Scientist: An asparagine sits in a loop at the center of this site, just ahead of a helix. The target is the bacterial pyrroloquinoline quinone biosynthesis peptide chaperone PqqD, and the binder is a nanobody.

The target sequence is: MPDTSATWRPRLASKARLRWDNVEKRHMLVFPEAALLLNETAAEILKLCDGERTVEEIVNTLAHQFVGTDRTLMAEEVMDLLTRIRTRGLLET

The starting nanobody is: QVQLVESGGGSVQPGESLRLSCQASGRNFNKYDVAWYRQAPGKQRELVARILSFGYADYGDSAWGRFTISRDNTRNTVYLQMTSLNVEDTAVYYCNGAKVDVGPKGGKFTYWGRGTQVTVSS

Numbering runs sequentially along each chain, with no antibody scheme. How do they meet?

Colleague: Every structure and binding outcome here comes from prediction, and none from measurement. That asparagine, target N39, touches binder K31 and D33 in CDR1 and A98 and F109 in CDR3. In CDR2, binder S53 hydrogen bonds to target T41, while binder F54 and Y56 lie against target F66 and T69.

Scientist: Do the binder replacements R to K at position 50 and V to Q at position 100 together enhance binding?

Colleague: Yes, they enhance predicted binding, and both carry forward. Binder R50 only grazes target E40, whereas K50 forms a salt bridge with it. Binder V100 rests on target L38, while the longer, polar Q100 lies against target N39, A42 and L81, hydrogen bonds to R84 and pairs backbones with N39. Binder D101 also gains a salt bridge to target R88. Neither replacement can be credited alone.

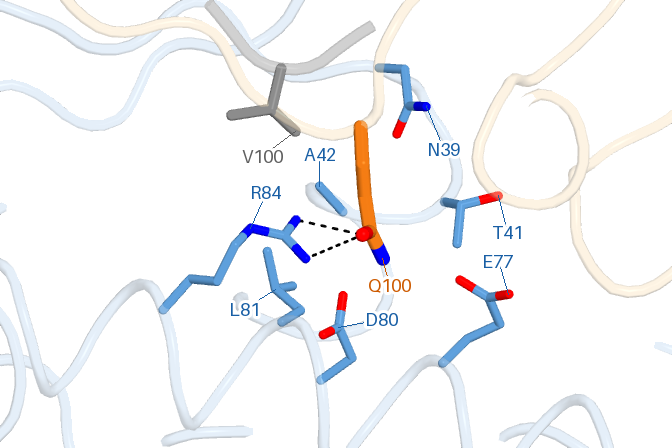
V to Q at position 100, with the old side chain gray, the new one orange, and target residues including N39, A42, L81 and R84 blue. Throughout, dashed lines are the polar contacts of just the one model drawn; a bond that most other predictions lack is treated as absent in the text.

Scientist: Is F to D at position 54 an improvement on the best design so far?

Colleague: No, it is predicted to be a large step backward. Binder F54 nestles among target T41, F66, T69 and M74, and with aspartate no reliable binding arrangement emerges. Putting a small, charged group on this largely nonpolar patch probably sacrifices packing and strips water from the charge.

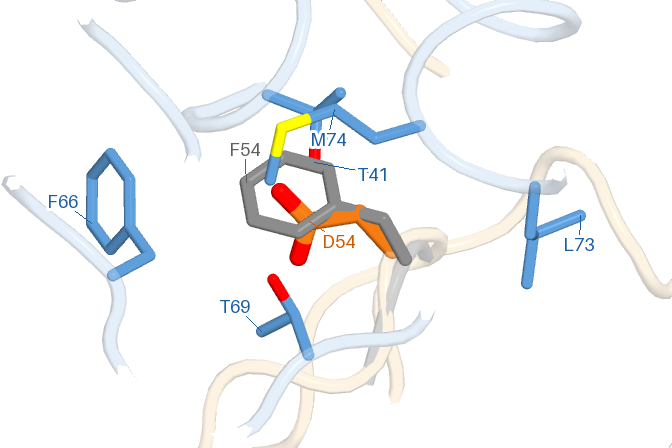
F to D at position 54, laid onto the earlier pose beside target T41, F66, T69 and M74.

Scientist: Is S to E at position 53 good or bad news for binding?

Colleague: Very bad news, by the prediction. Binder S53 hydrogen bonds to target T41 through both backbone and side chain, but glutamate finds no lasting partner. The nanobody shifts, separating binder K31 from target D80 and binder F54 from target F66. A long, charged side chain seems to fit poorly here.

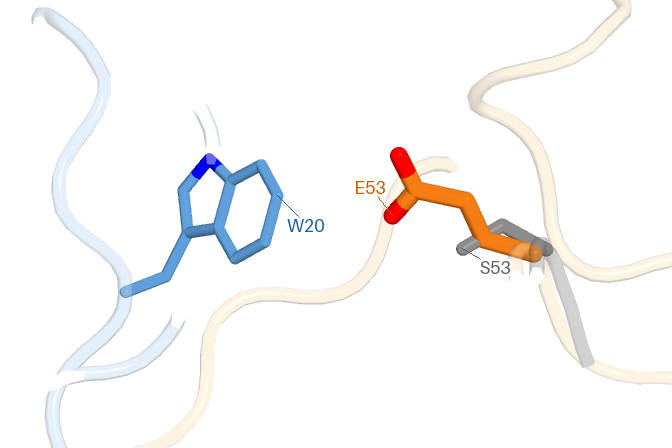
S to E at position 53, with the old binder laid onto the new pose and target W20 drawn.

Scientist: Should I prioritize F to M at position 54 when choosing binders to make?

Colleague: No, deprioritize it; predicted binding falls. Methionine still touches target F66, T69 and M74 but misses T41. Contacts also rearrange elsewhere, with CDR3 losing backbone bonds to target L37 and N39. A flexible hydrophobic chain appears to be only a partial substitute for the broad ring.

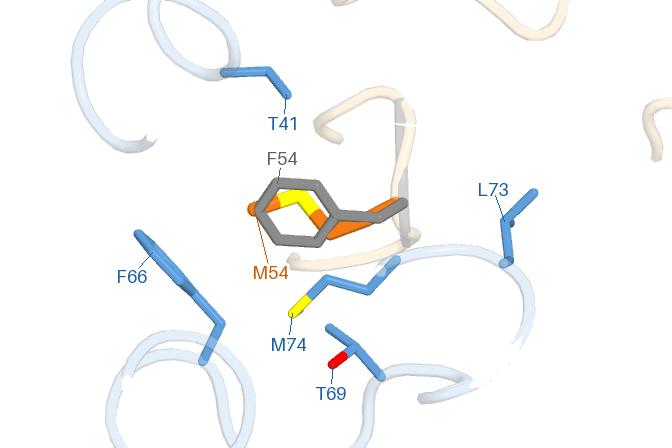
F to M at position 54, with target T41, F66, T69 and M74.

Scientist: Does A to G at position 98 tend to improve or spoil binding?

Colleague: It tends to spoil predicted binding. Both residues make the same backbone hydrogen bond to target N39, so the local contact does not explain it. Farther along, binder P104 leaves target A34 and binder K105 gains a salt bridge to target D21. Glycine may make CDR3 too flexible.

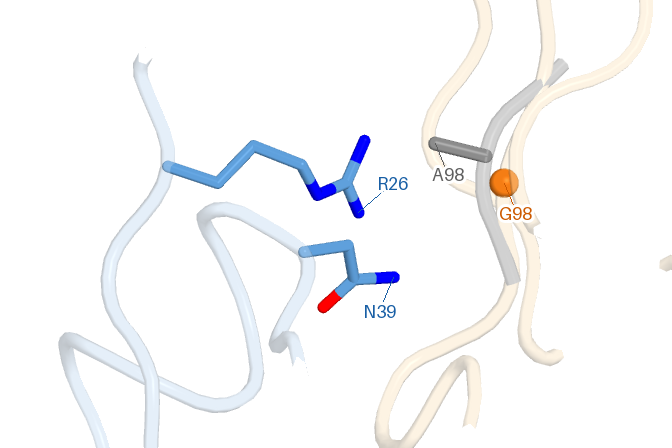
A to G at position 98, with target R26 and N39.

Scientist: True or false: L to K at position 52 changes binding very little.

Colleague: False; modelled binding deteriorates. In the best design so far, binder L52 rests against target E40 and F66. Lysine keeps both contacts and adds a salt bridge to E40, so the contacts offer no clear cause. Perhaps another charge adds little where binder K50 already pairs with that glutamate, and is costly beside an aromatic ring.

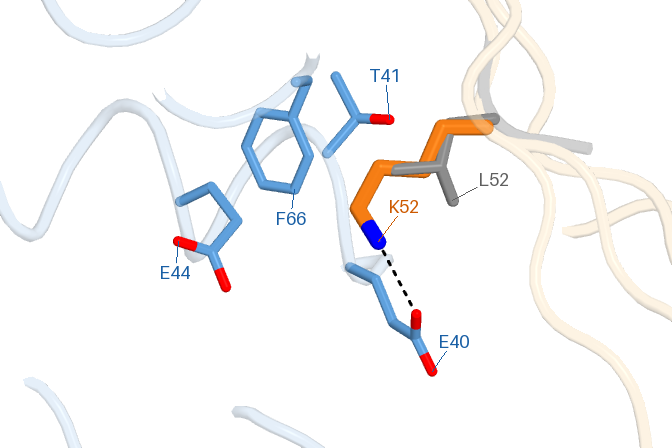
L to K at position 52, with target E40, T41, E44 and F66.

Scientist: Do L to Y at position 52 and F to E at position 54 together enhance binding?

Colleague: No, they greatly reduce predicted binding. Binder L52 and F54 both lean on target F66, and with these replacements the nanobody cannot be placed with confidence. The acid at position 54 is a plausible cause, given the aspartate result, but the tyrosine's effect cannot be separated.

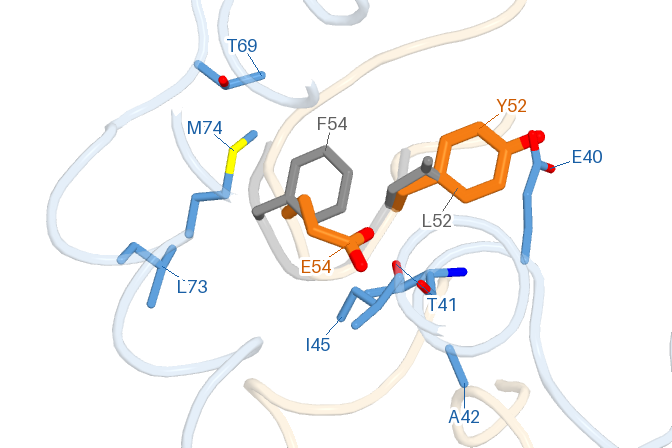
L to Y at position 52 and F to E at position 54, laid onto the earlier pose near target E40, T41, T69 and M74.

Scientist: Is K to R at position 31 an improvement on the best design so far?

Colleague: Yes, a predicted improvement, and it carries forward. Binder K31 forms a salt bridge with target D80. Arginine keeps it, adds a backbone hydrogen bond to target N39 and lies against target R84. That brings like charges close, but the extra contact from its broad, flat end may outweigh the repulsion.

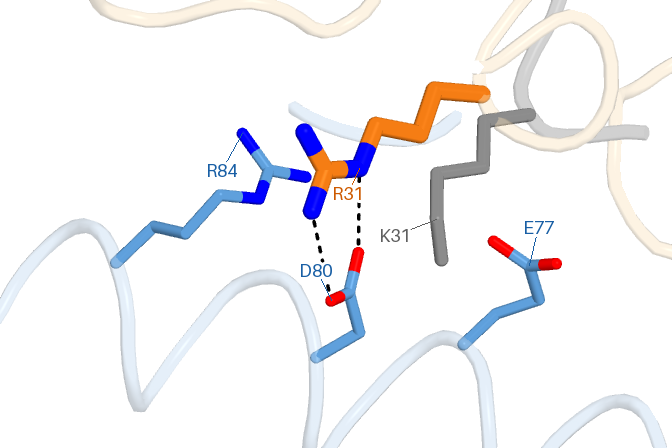
K to R at position 31, with target E77, D80 and R84.

Scientist: Is S to N at position 53 good or bad news?

Colleague: Neither, according to the prediction, so serine stays. Asparagine keeps the backbone bond to target T41 and trades the side-chain bond for packing against T41 and E77. Binder N30 gains a hydrogen bond to target E77, while binder Q100 loses one to target R84. A compact, neutral alternative seems tolerable.

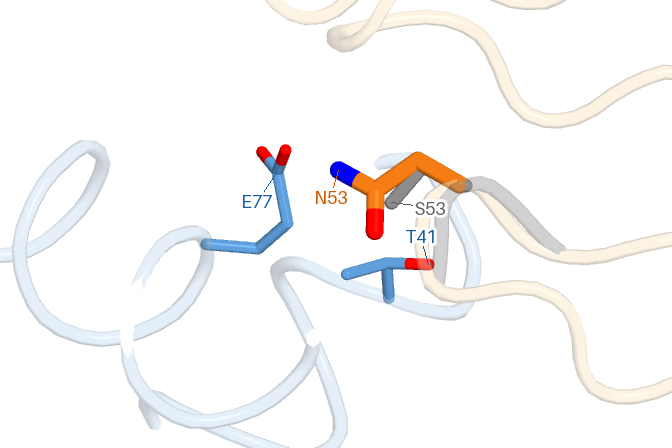
S to N at position 53, with target T41 and E77.

Scientist: Should I prioritize S to K at position 53?

Colleague: No, deprioritize it; predicted binding falls sharply. Lysine forms a salt bridge with target E77 but gives up serine's hydrogen bonds to target T41. Binder R31 and Q100 also lose contacts with target N39. Accommodating a long side chain probably disturbs more than the new charge pair repays.

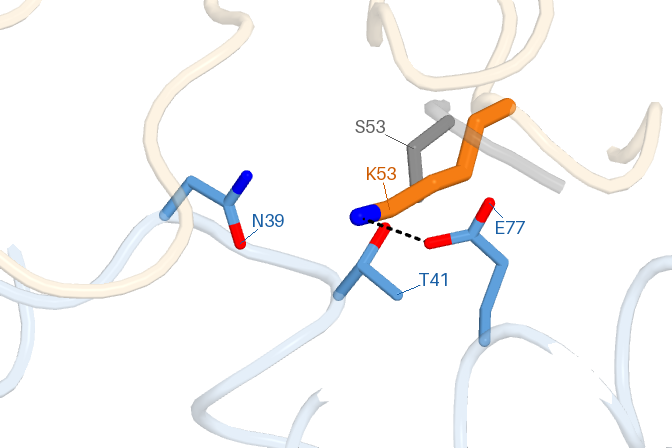
S to K at position 53, with target N39, T41 and E77.

Scientist: With binder R31 now present, does S to E at position 53 tend to improve or spoil binding?

Colleague: It is predicted to spoil it badly. Where serine bonds to target T41, glutamate leaves the complex without a trustworthy arrangement. Repulsion from target E77 could contribute, but lysine fares badly too, so length or burial of either charge is the likelier problem.

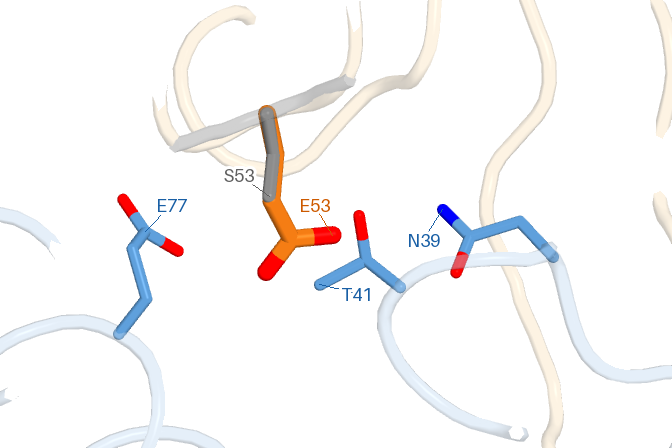
S to E at position 53, laid onto the earlier pose beside target N39, T41 and E77.

Scientist: True or false: Y to I at position 56 changes binding very little.

Colleague: False; computed binding deteriorates. Isoleucine touches target F66 and T69 as tyrosine does, but binder L52 slips off target F66 and binder F54 off target T69. The larger ring may help seat its CDR2 neighbors on this patch.

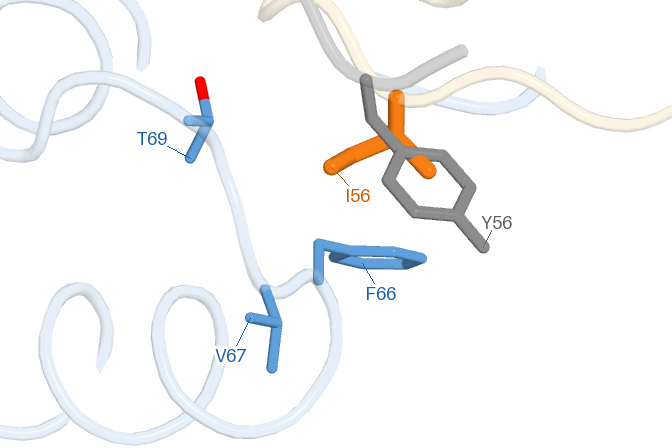
Y to I at position 56, with target F66, V67 and T69.

Scientist: Does A to D at position 98 enhance binding?

Colleague: Yes, it enhances predicted binding and joins the best design so far. Aspartate keeps alanine's backbone bond to target N39 and adds a salt bridge to target R26, a plausible source of the gain. Other contacts move too: binder Q100 bonds to the backbone of target L37 and leaves target L81, and binder D101 loses its bridge to target R88.

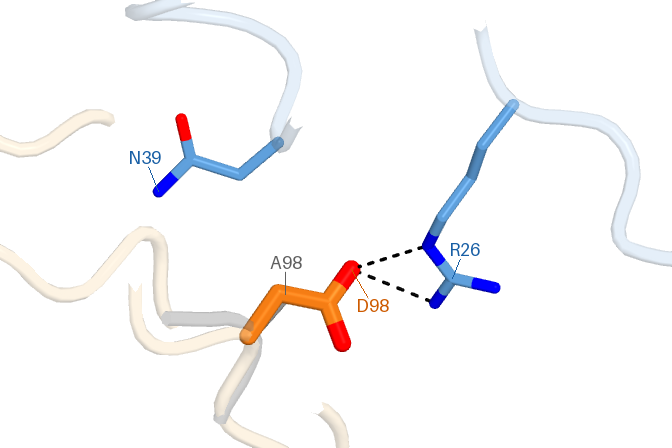
A to D at position 98, with target R26 and N39.

Scientist: Is R to H at position 31 an improvement on that design?

Colleague: No, it is predicted to be roughly equal, so arginine stays. Histidine retains the backbone bond to target N39 and the packing against target R84, with hydrogen bonds to target D80 and R84 in place of the salt bridge. Those shared contacts may matter more than a positive charge.

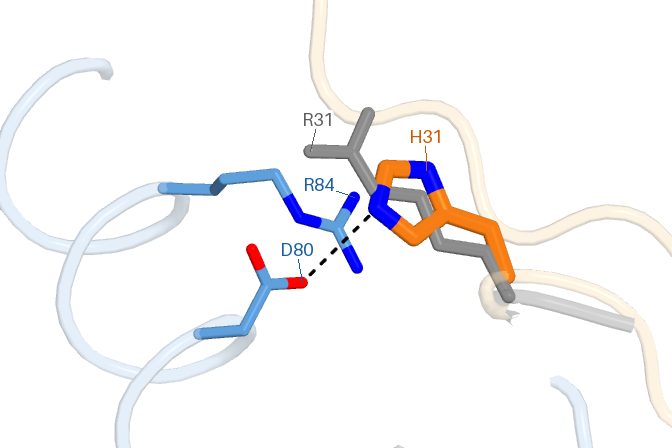
R to H at position 31, with target D80 and R84.

Scientist: Is Y to K at position 56 good or bad news?

Colleague: Very bad news for predicted binding. Tyrosine covers target F66 and T69, but lysine reaches only F66. Binder L52 also loses target F66, and binder D58 ends up near the like charge of target E40. A slender, charged chain seems to support this patch even less well than isoleucine.

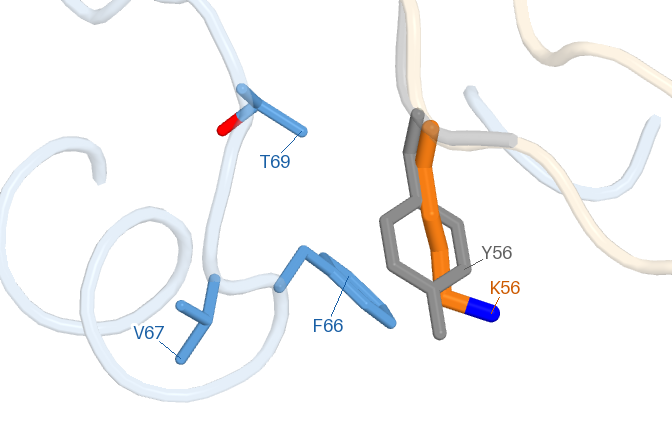
Y to K at position 56, with target F66, V67 and T69.

Scientist: Should I prioritize D to Y at position 33?

Colleague: No, deprioritize it; expected binding drops steeply. Binder D33 hydrogen bonds to the backbone of target E40 and T41 and to the T41 side chain. A small carboxylate suits the exposed amides at the start of a helix. Tyrosine merely rests on target E40, and binder S53 loses its bonds to target T41, suggesting that the bulk disrupts the surrounding network.

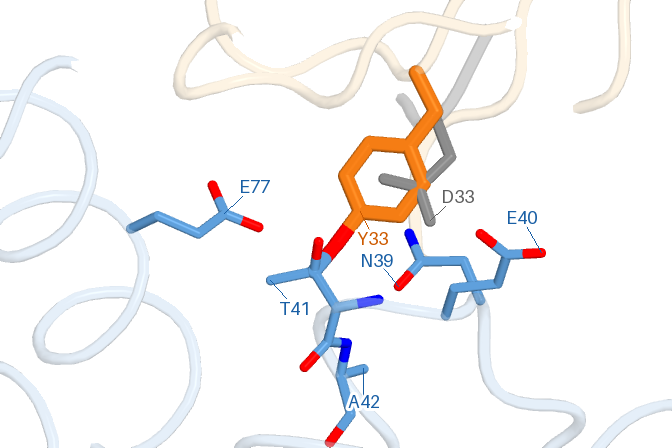
D to Y at position 33, with target N39, E40, T41 and A42.

Scientist: Does K to E at position 99 tend to improve or spoil binding?

Colleague: It seems to do neither in the prediction, so lysine stays. Either residue only brushes target N39. Binder K108 gains contacts with target L37 and L38, while binder D98 loses its salt bridge to target R26. These shifts may cancel, or that bridge may be only part of the aspartate's benefit.

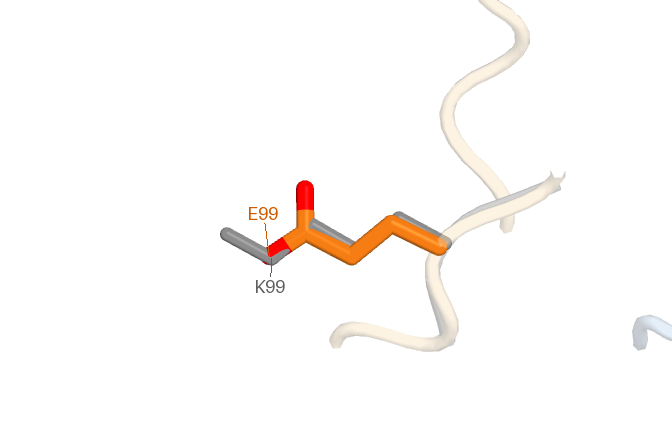
K to E at position 99, with no target residue near enough to draw.

Scientist: True or false: T to S at position 110 changes binding very little.

Colleague: True, as modelled, and threonine stays. Binder T110 in CDR3 scarcely reaches target R26, and serine has no consistent contact, so there is probably little to lose by removing a methyl group.

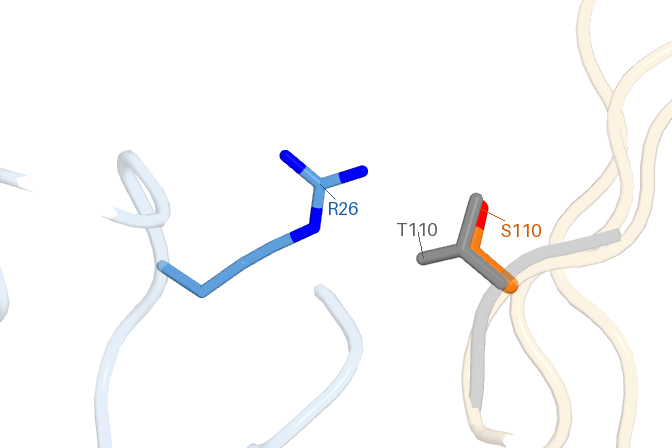
T to S at position 110, with target R26.

Scientist: Do Y to K at position 56 and D to Q at position 98 together enhance binding?

Colleague: No, they greatly reduce predicted binding. Binder K56 again keeps target F66 but misses T69. Neutral Q98 in the binder holds the backbone bond to target N39 but lacks the salt bridge to target R26. The lysine alone gives a large predicted loss, so glutamine's share is unclear.

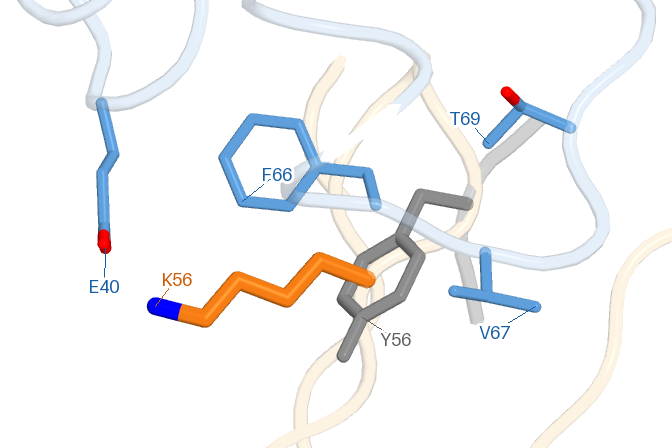
Y to K at position 56, with target E40, F66, V67 and T69.

Scientist: Which design is best overall?

Colleague: The one combining K to R at position 31, R to K at position 50, A to D at position 98 and V to Q at position 100. It is predicted to bind far better than the start, with a confidently modelled interface.

Its sequence is: QVQLVESGGGSVQPGESLRLSCQASGRNFNRYDVAWYRQAPGKQRELVAKILSFGYADYGDSAWGRFTISRDNTRNTVYLQMTSLNVEDTAVYYCNGDKQDVGPKGGKFTYWGRGTQVTVSS

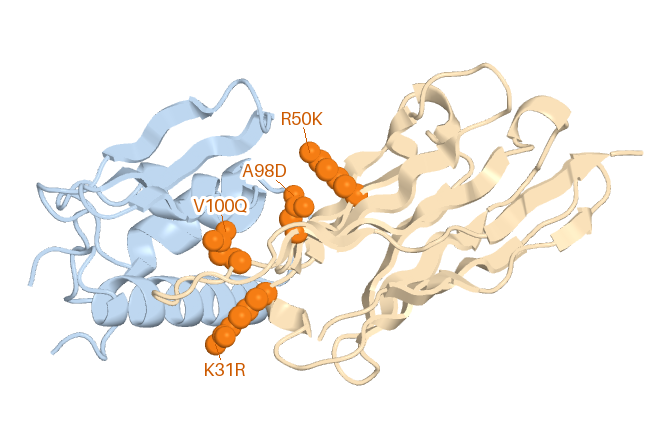
The whole final complex, with the target pale blue, the binder pale orange and side chains that differ from the start as orange spheres.

Scientist: What does this target want from a binder?

Colleague: The predictions favor a close polar fit around target N39, E40 and T41, with aspartate at binder position 33 and a compact, neutral serine or asparagine at 53. Beside it, the patch around target F66, T69 and M74 is best served by binder L52 and aromatic rings at 54 and 56.

Around that core, they favor arginine or histidine at binder position 31, facing target D80 and R84, and aspartate at binder position 98, near target R26. Binder K50 and Q100 are supported as a pair, reaching target E40 and the N39 loop. Binder positions 99 and 110 look tolerant, on limited evidence.

They argue against long, charged side chains at binder position 53, a bulky ring at 33, glycine at 98, acids at 54 and lysine at 52 or 56, even where the replacement offers a new salt bridge.